# Shaping a nanobody against a Dabb family protein

## The starting interface

The starting design is a 114-residue nanobody that sits across a helix and the neighbouring strand of its target, a Dabb family protein from Fodinicola. All structures here are modelled, so every effect on binding is a prediction, not a measurement.

Target: MIMHVVTFTWRPDASEDQIRALTKELATLPSKIPALRSYHFGPDLRLRDGNADFAVAAVVDDADGVRGYLEHPAHVELVKNFVQPIVAGRNAVQMAIAD

Starting nanobody: QVQLQESGGGLVQAGGSLRLSCAASGSTSSITAMGWYRQAPGKQREFVAISAGGSLYLAGSVKGRFTISRDNAKNTVYLQMNSLEPEDTAVYYCNVDAGDKEYWGQGTQVTVSA

In silico complex, binder last:
Amino acid sequence: MIMHVVTFTWRPDASEDQIRALTKELATLPSKIPALRSYHFGPDLRLRDGNADFAVAAVVDDADGVRGYLEHPAHVELVKNFVQPIVAGRNAVQMAIAD
Amino acid sequence: QVQLQESGGGLVQAGGSLRLSCAASGSTSSITAMGWYRQAPGKQREFVAISAGGSLYLAGSVKGRFTISRDNAKNTVYLQMNSLEPEDTAVYYCNVDAGDKEYWGQGTQVTVSA
């Protein structure tokens, strides 16, 4: 299986309301996107200096599953409406995990 | 439709603790988020905490003092409020997202005396 992990850093003017709205919208994706085997997301806990602000972790079966997640209309619209207005930085890794 | 039953409010001295509960019933299979807001007299309603898709998110003003948990089998969200301060005095509202709709509880009063 593949875990697709993204971290975000927010713009300084990102509001708590905007981050909450993103979090609520992310929670709707598992019921809309068949490729998702598991889905986890949330703000950084600030246990260490230098961490990003927010993470999303999606588990899919294979590379087609990564495409089926990232290119799904619900994901595309969420990124446009809820991520793009507040994001300053993005990093991503797609790693193999046990089945 | 979703029905909400809140409980656990009351009067407590500063430094004390309370645990709020909100149980959802009805069309609960479409619930994607459950959480808490509060409104003090003369102030705007403000966010306290949310459980969304298993993710937990607390407002900065309560982080470290409050915790949120959820029992999915019971469709119940809990707010554990520790180290309460007089500034935490408010009506606390349960809030639930289900499908494209948002549902609100009737509110429960929390009063923190000096």

Numbering runs sequentially along each chain and follows no antibody scheme.

On the target's helix, Lys24 forms salt bridges with the binder's CDR3 residues Asp97 and Glu102, hydrogen-bonds to Asn95 and rests against Ile50 of CDR2. Target Arg20 meets framework residues Tyr37 and Phe47, while Thr32 of CDR1 covers target Ala27 and Thr28. From CDR2, Ala52 touches target Thr23, Ser55 hydrogen-bonds to the backbone of target Phe41, and Tyr57 lies against target Ile19 and Pro43.

Each mutant changes the binder and is compared with the incumbent, the best design so far.

## CDR1 and CDR2

What should we expect from threonine 32 to alanine, isoleucine 50 to threonine and alanine 52 to leucine together? Prediction: binding is greatly impaired. All three original residues touch the target helix, and the mutant finds no reliable placement. The blame cannot be divided among them.

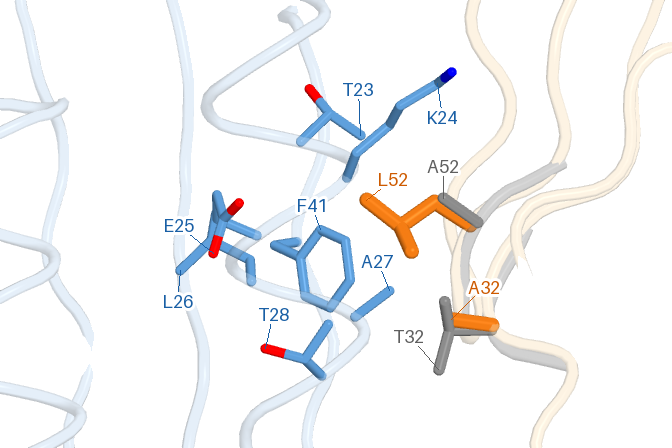
Alanine 52 to leucine and threonine 32 to alanine, overlaid on the earlier pose near target Thr23, Ala27 and Thr28, with old side chains gray, new ones orange and target residues blue. Dashes in these pictures mark polar contacts in a single prediction; the discussion ignores those that don't recur across predictions.

Is isoleucine 50 to serine beneficial? Prediction: no, it is severely detrimental. Isoleucine lies against target Lys24, and with serine the model cannot settle on a pose. A small polar residue probably cannot support the lysine's hydrocarbon stem.

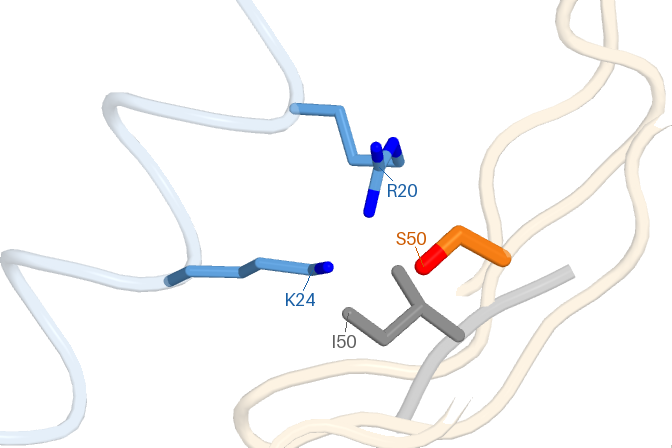
Isoleucine 50 to serine, with target Arg20 and Lys24.

Would leucine 56 to phenylalanine hold the target more firmly? Prediction: no, less firmly. This CDR2 leucine only grazes target Pro43, yet the mutant's pose is uncertain. So slight a contact does not explain the loss.

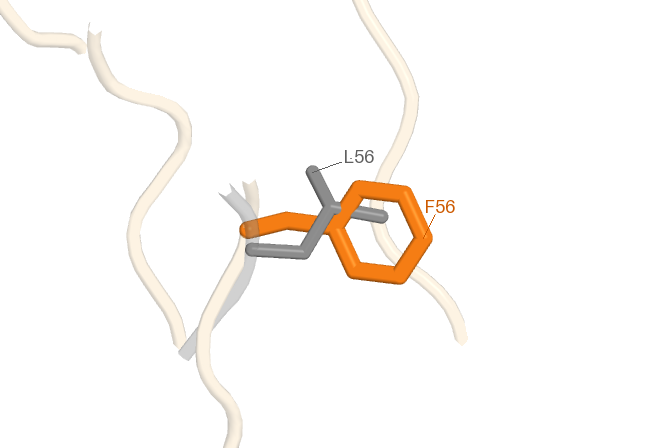
Leucine 56 to phenylalanine, with no target residue near enough to draw.

How does leucine 58 to tyrosine compare with the incumbent? Prediction: binding likely improves, and this mutant becomes the incumbent. Both side chains merely brush target Glu16 from CDR2, so the contacts leave the gain unexplained.

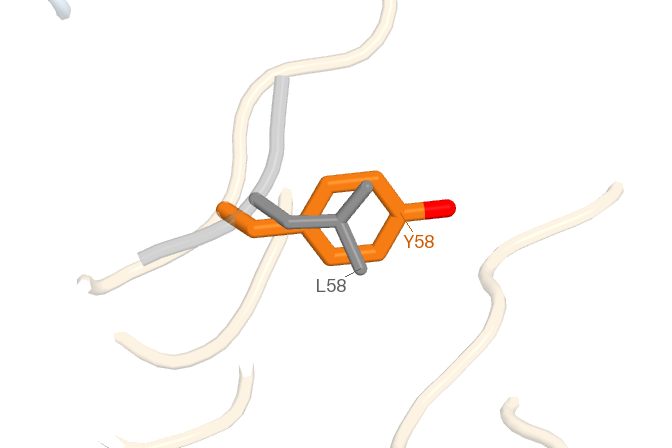
Leucine 58 to tyrosine, with no target residue near enough to draw.

Do glycine 53 to tyrosine, tyrosine 58 to phenylalanine and alanine 59 to proline help together? Prediction: no, they do great harm. Binder Gly53 skims target Ala27 and Phe41, and the other two skim Glu16. The mutant has no dependable pose. Ring bulk or proline's rigidity could be responsible, but neither is isolated.

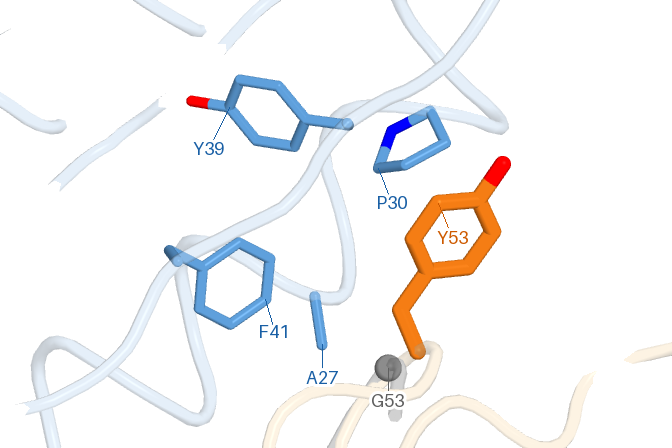
Glycine 53 to tyrosine, with target Ala27, Pro30, Tyr39 and Phe41.

## Around the target's Lys24 and strand

Would aspartate 97 to glutamate tighten the grip? Prediction: no, it loosens it. The packing and salt bridge with target Lys24 survive, but binder Tyr37 loses its hydrogen bond to target Arg20. The extra methylene may nudge the binder out of position.

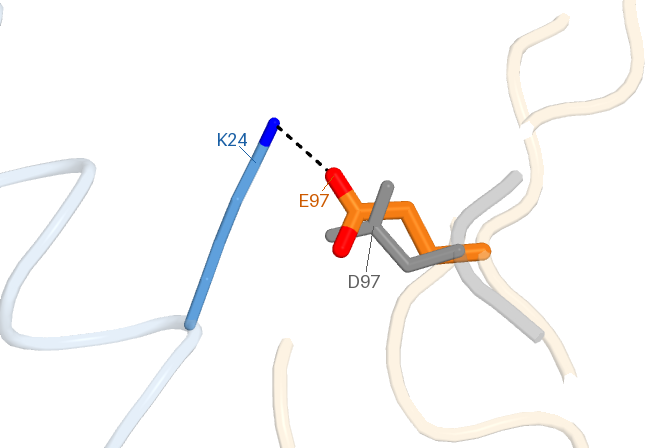
Aspartate 97 to glutamate, with target Lys24.

What is the expected effect of glycine 54 to aspartate? Prediction: binding is comparable, and the incumbent stays. The CDR2 glycine has no consistent partner, whereas aspartate hydrogen-bonds to target His40. A new bond need not bring a net gain, perhaps because the carboxylate gives up water to make it.

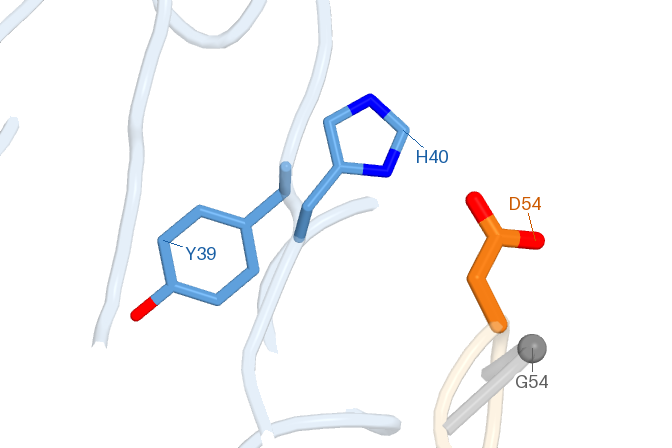
Glycine 54 to aspartate, with target Tyr39 and His40.

Is serine 55 to asparagine an advantage? Prediction: no, it is a large setback. Serine nestles against target Phe41 and bonds to its backbone, while asparagine leaves the pose unresolved. There is probably little room beside the strand.

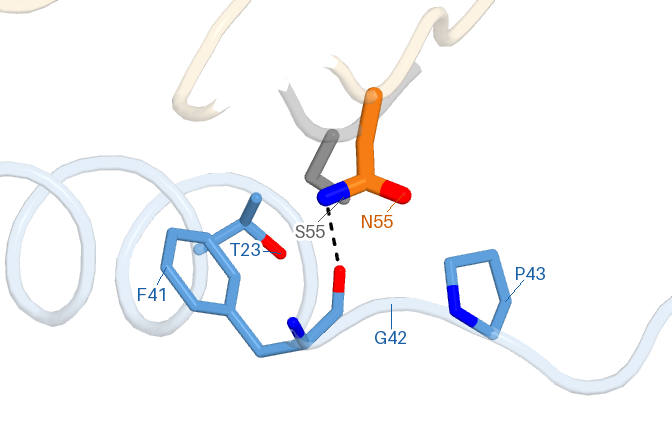
Serine 55 to asparagine, with target Thr23, Phe41, Gly42 and Pro43.

Would glycine 53 to leucine give a firmer hold? Prediction: no, about the same, so it is not kept. Leucine replaces glycine's glancing contacts with packing against target Ala27, Pro30 and Phe41. This hydrophobic patch accepts it without evident reward.

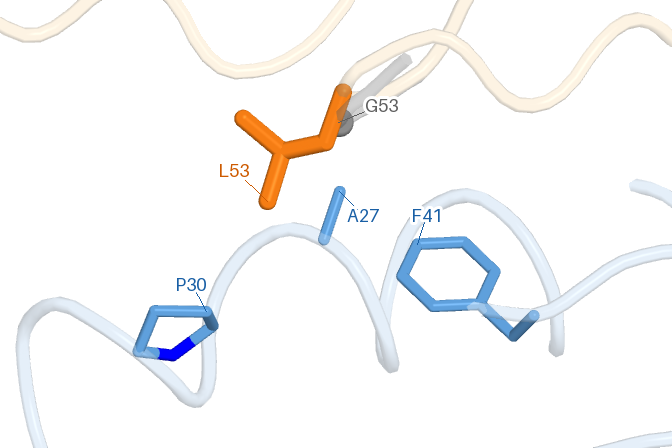
Glycine 53 to leucine, with target Ala27, Pro30 and Phe41.

## The helix face and its borders

How does isoleucine 50 to serine fare with binder Tyr58 in place? Prediction: binding is again greatly impaired. Isoleucine's contact with target Lys24 is given up and no trustworthy pose emerges, reinforcing the inference that nonpolar bulk matters here.

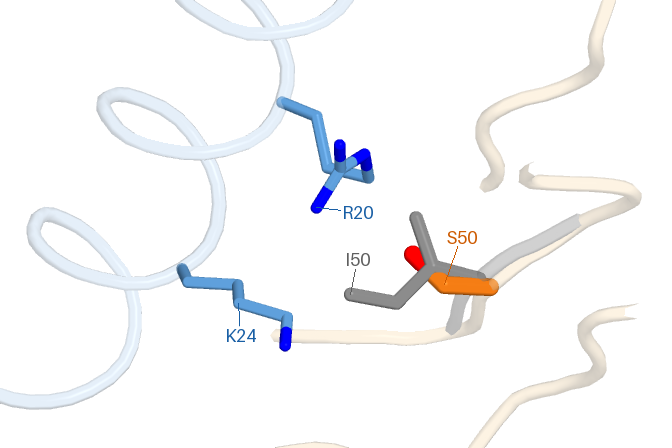
Isoleucine 50 to serine, overlaid on the earlier pose, with target Arg20 and Lys24.

Does alanine 52 to isoleucine benefit binding? Prediction: no, it is strongly detrimental. Alanine's methyl group meets target Thr23, and the mutant cannot be placed with confidence. The gap is probably too narrow for a branched side chain, consistent with the earlier mutant carrying leucine here.

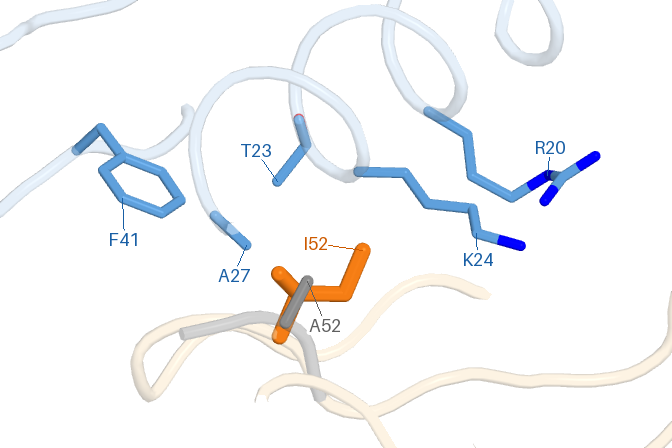
Alanine 52 to isoleucine, with target Thr23, Lys24, Ala27 and Phe41.

Would glycine 53 to leucine, serine 55 to alanine and tyrosine 57 to leucine together hold more firmly? Prediction: yes, and all three pass into the new incumbent. Binder Leu53 covers target Ala27, Pro30 and Phe41. Ala55 gives up serine's hydrogen bond but stays against Phe41. Leu57 keeps the tyrosine's contacts with target Ile19, Arg20 and Pro43 and adds Thr23. A closer hydrophobic fit is plausible, but the credit belongs to the set, since Leu53 alone is neutral.

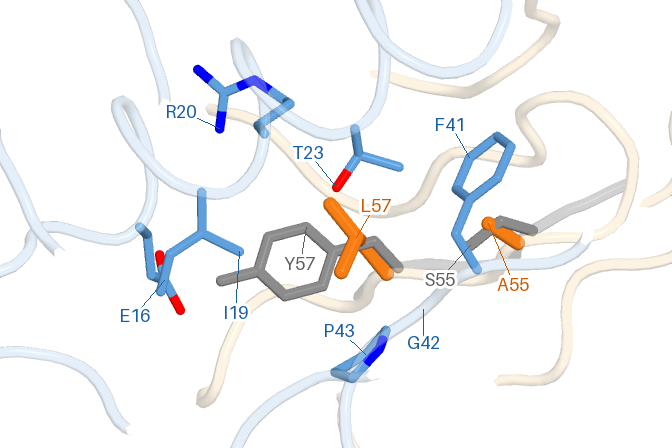
Tyrosine 57 to leucine and serine 55 to alanine, with target Ile19, Arg20, Thr23, Phe41 and Pro43.

What follows from threonine 32 to proline, alanine 55 to glycine and aspartate 97 to phenylalanine? Prediction: binding is likely impaired. Proline keeps the contacts with target Ala27 and Thr28, but glycine scarcely reaches Phe41, and phenylalanine lies against Lys24 and Thr28 without a salt bridge. Binder Leu53 also loses its hydrophobic patch. Gains elsewhere, including a backbone hydrogen bond from binder Gly54 to target Phe41, apparently do not compensate.

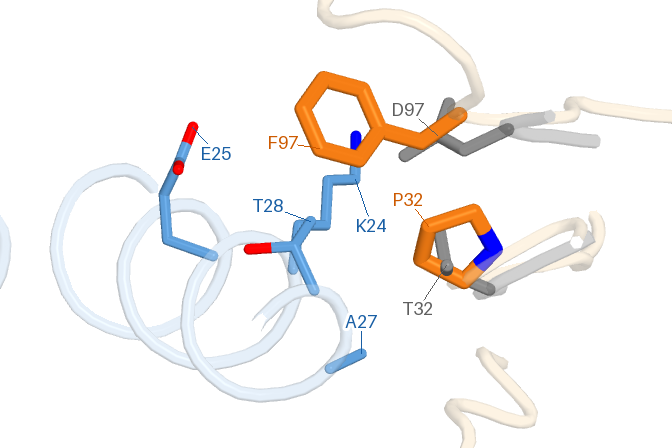
Threonine 32 to proline and aspartate 97 to phenylalanine, with target Lys24, Ala27 and Thr28.

## The CDR2 loop and CDR3

Is glycine 54 to aspartate beneficial in the present incumbent? Prediction: yes, and it is carried forward. As before, aspartate adds a hydrogen bond to target His40 where glycine has no steady partner. Its new neighbours may position it better, though the contact itself does not explain the different outcome.

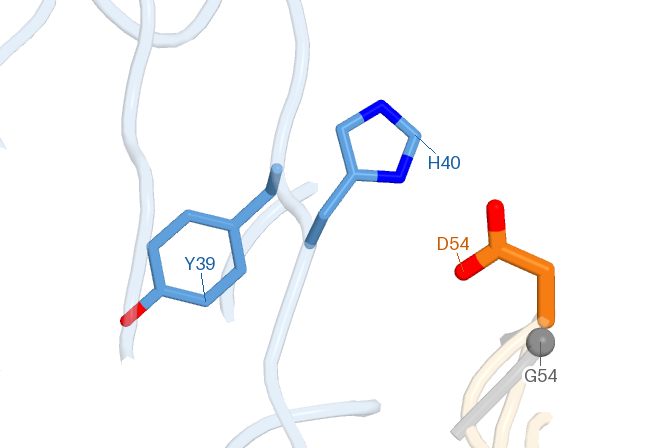
Glycine 54 to aspartate, with target Tyr39 and His40.

Would isoleucine 50 to glutamate, leucine 57 to phenylalanine and alanine 59 to leucine strengthen the hold? Prediction: no, they weaken it greatly. The original residues touch target Lys24, the Arg20–Thr23–Pro43 surface and, faintly, Glu16, respectively. The mutant has no convincing pose. Losing the nonpolar Ile50 is a plausible cause, given the serine mutants, but all three changes are suspects.

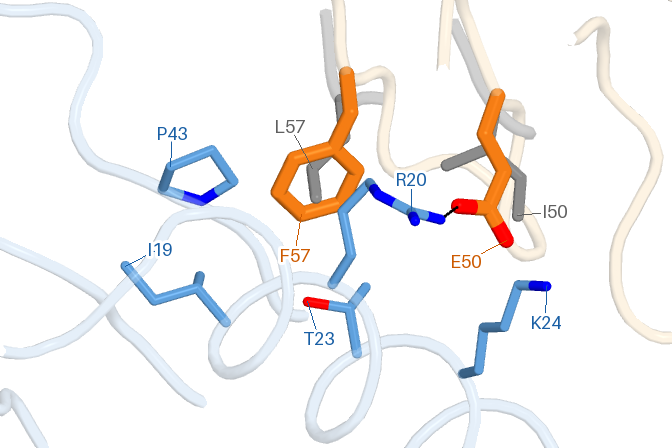
Leucine 57 to phenylalanine and isoleucine 50 to glutamate, with target Arg20, Thr23, Lys24 and Pro43.

What should aspartate 97 to glutamine do? Prediction: it likely impairs binding. Glutamine still lies against target Lys24, but a neutral hydrogen bond replaces the salt bridge. Together with the glutamate mutant, this suggests that short length matters, and probably charge too.

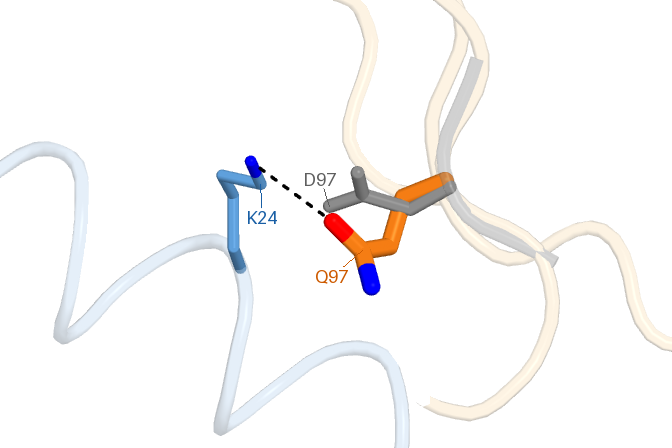
Aspartate 97 to glutamine, with target Lys24.

Does tyrosine 58 to histidine help? Prediction: no, it is inconsequential, and tyrosine stays. The faint touch on target Glu16 disappears, as does binder Leu57's contact with target Thr23. Neither seems essential here.

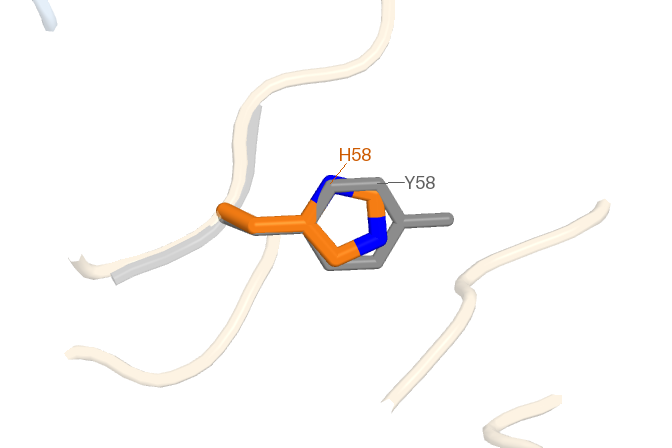
Tyrosine 58 to histidine, with no target residue near enough to draw.

Would leucine 57 to glutamine bind more firmly? Prediction: no, less firmly. Glutamine retains target Thr23 and Pro43 but loses leucine's packing against Arg20. A polar amide probably suits this largely nonpolar surface less well.

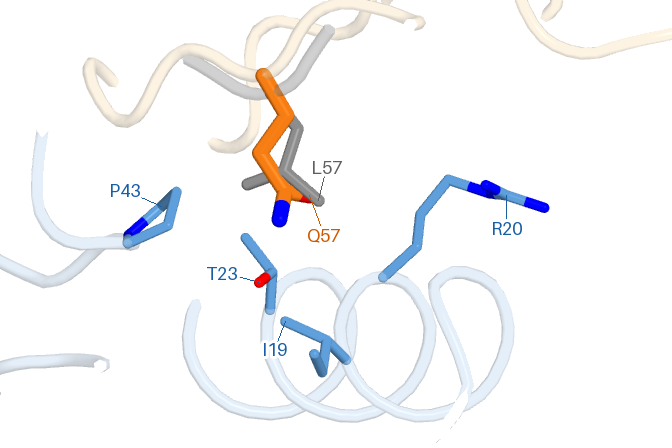
Leucine 57 to glutamine, with target Ile19, Arg20, Thr23 and Pro43.

## What this target wants

The best design carries Leu53, Asp54, Ala55, Leu57 and Tyr58, all in CDR2. It has a confidently modelled interface and is predicted to bind far better than the start.

Final nanobody: QVQLQESGGGLVQAGGSLRLSCAASGSTSSITAMGWYRQAPGKQREFVAISALDALLYAGSVKGRFTISRDNAKNTVYLQMNSLEPEDTAVYYCNVDAGDKEYWGQGTQVTVSA

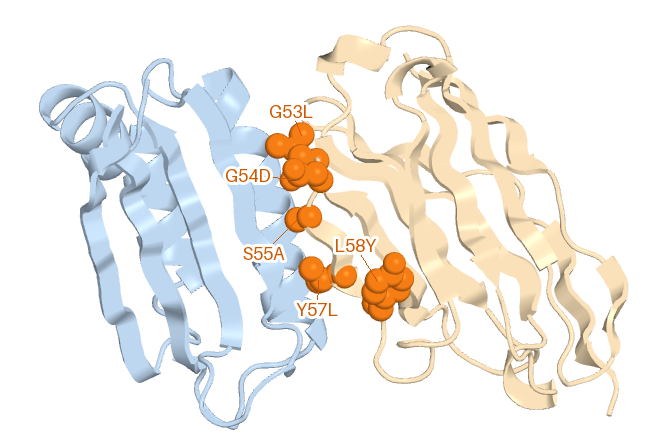
The whole final complex, with the target pale blue, the binder pale orange and the side chains that differ from the start as orange spheres.

Around target Lys24, the predictions favor nonpolar support from binder Ile50 and salt bridges from Asp97 and Glu102. Binder Tyr37 and Phe47 hold target Arg20, and Thr32 covers Ala27 and Thr28, though these three residues and Glu102 are never changed singly.

In CDR2, the predictions favor small residues at 52 and 55, facing target Thr23 and Phe41, combined with leucines at 53 and 57 on the adjoining nonpolar surfaces. In that setting, Asp54 adds a useful bond to target His40. Tyrosine and histidine serve about equally at binder position 58.

They argue against small or polar replacements for binder Ile50, added bulk at 52 or 55, phenylalanine at 56, glutamine at 57, and a longer side chain at 97, whether charged or neutral.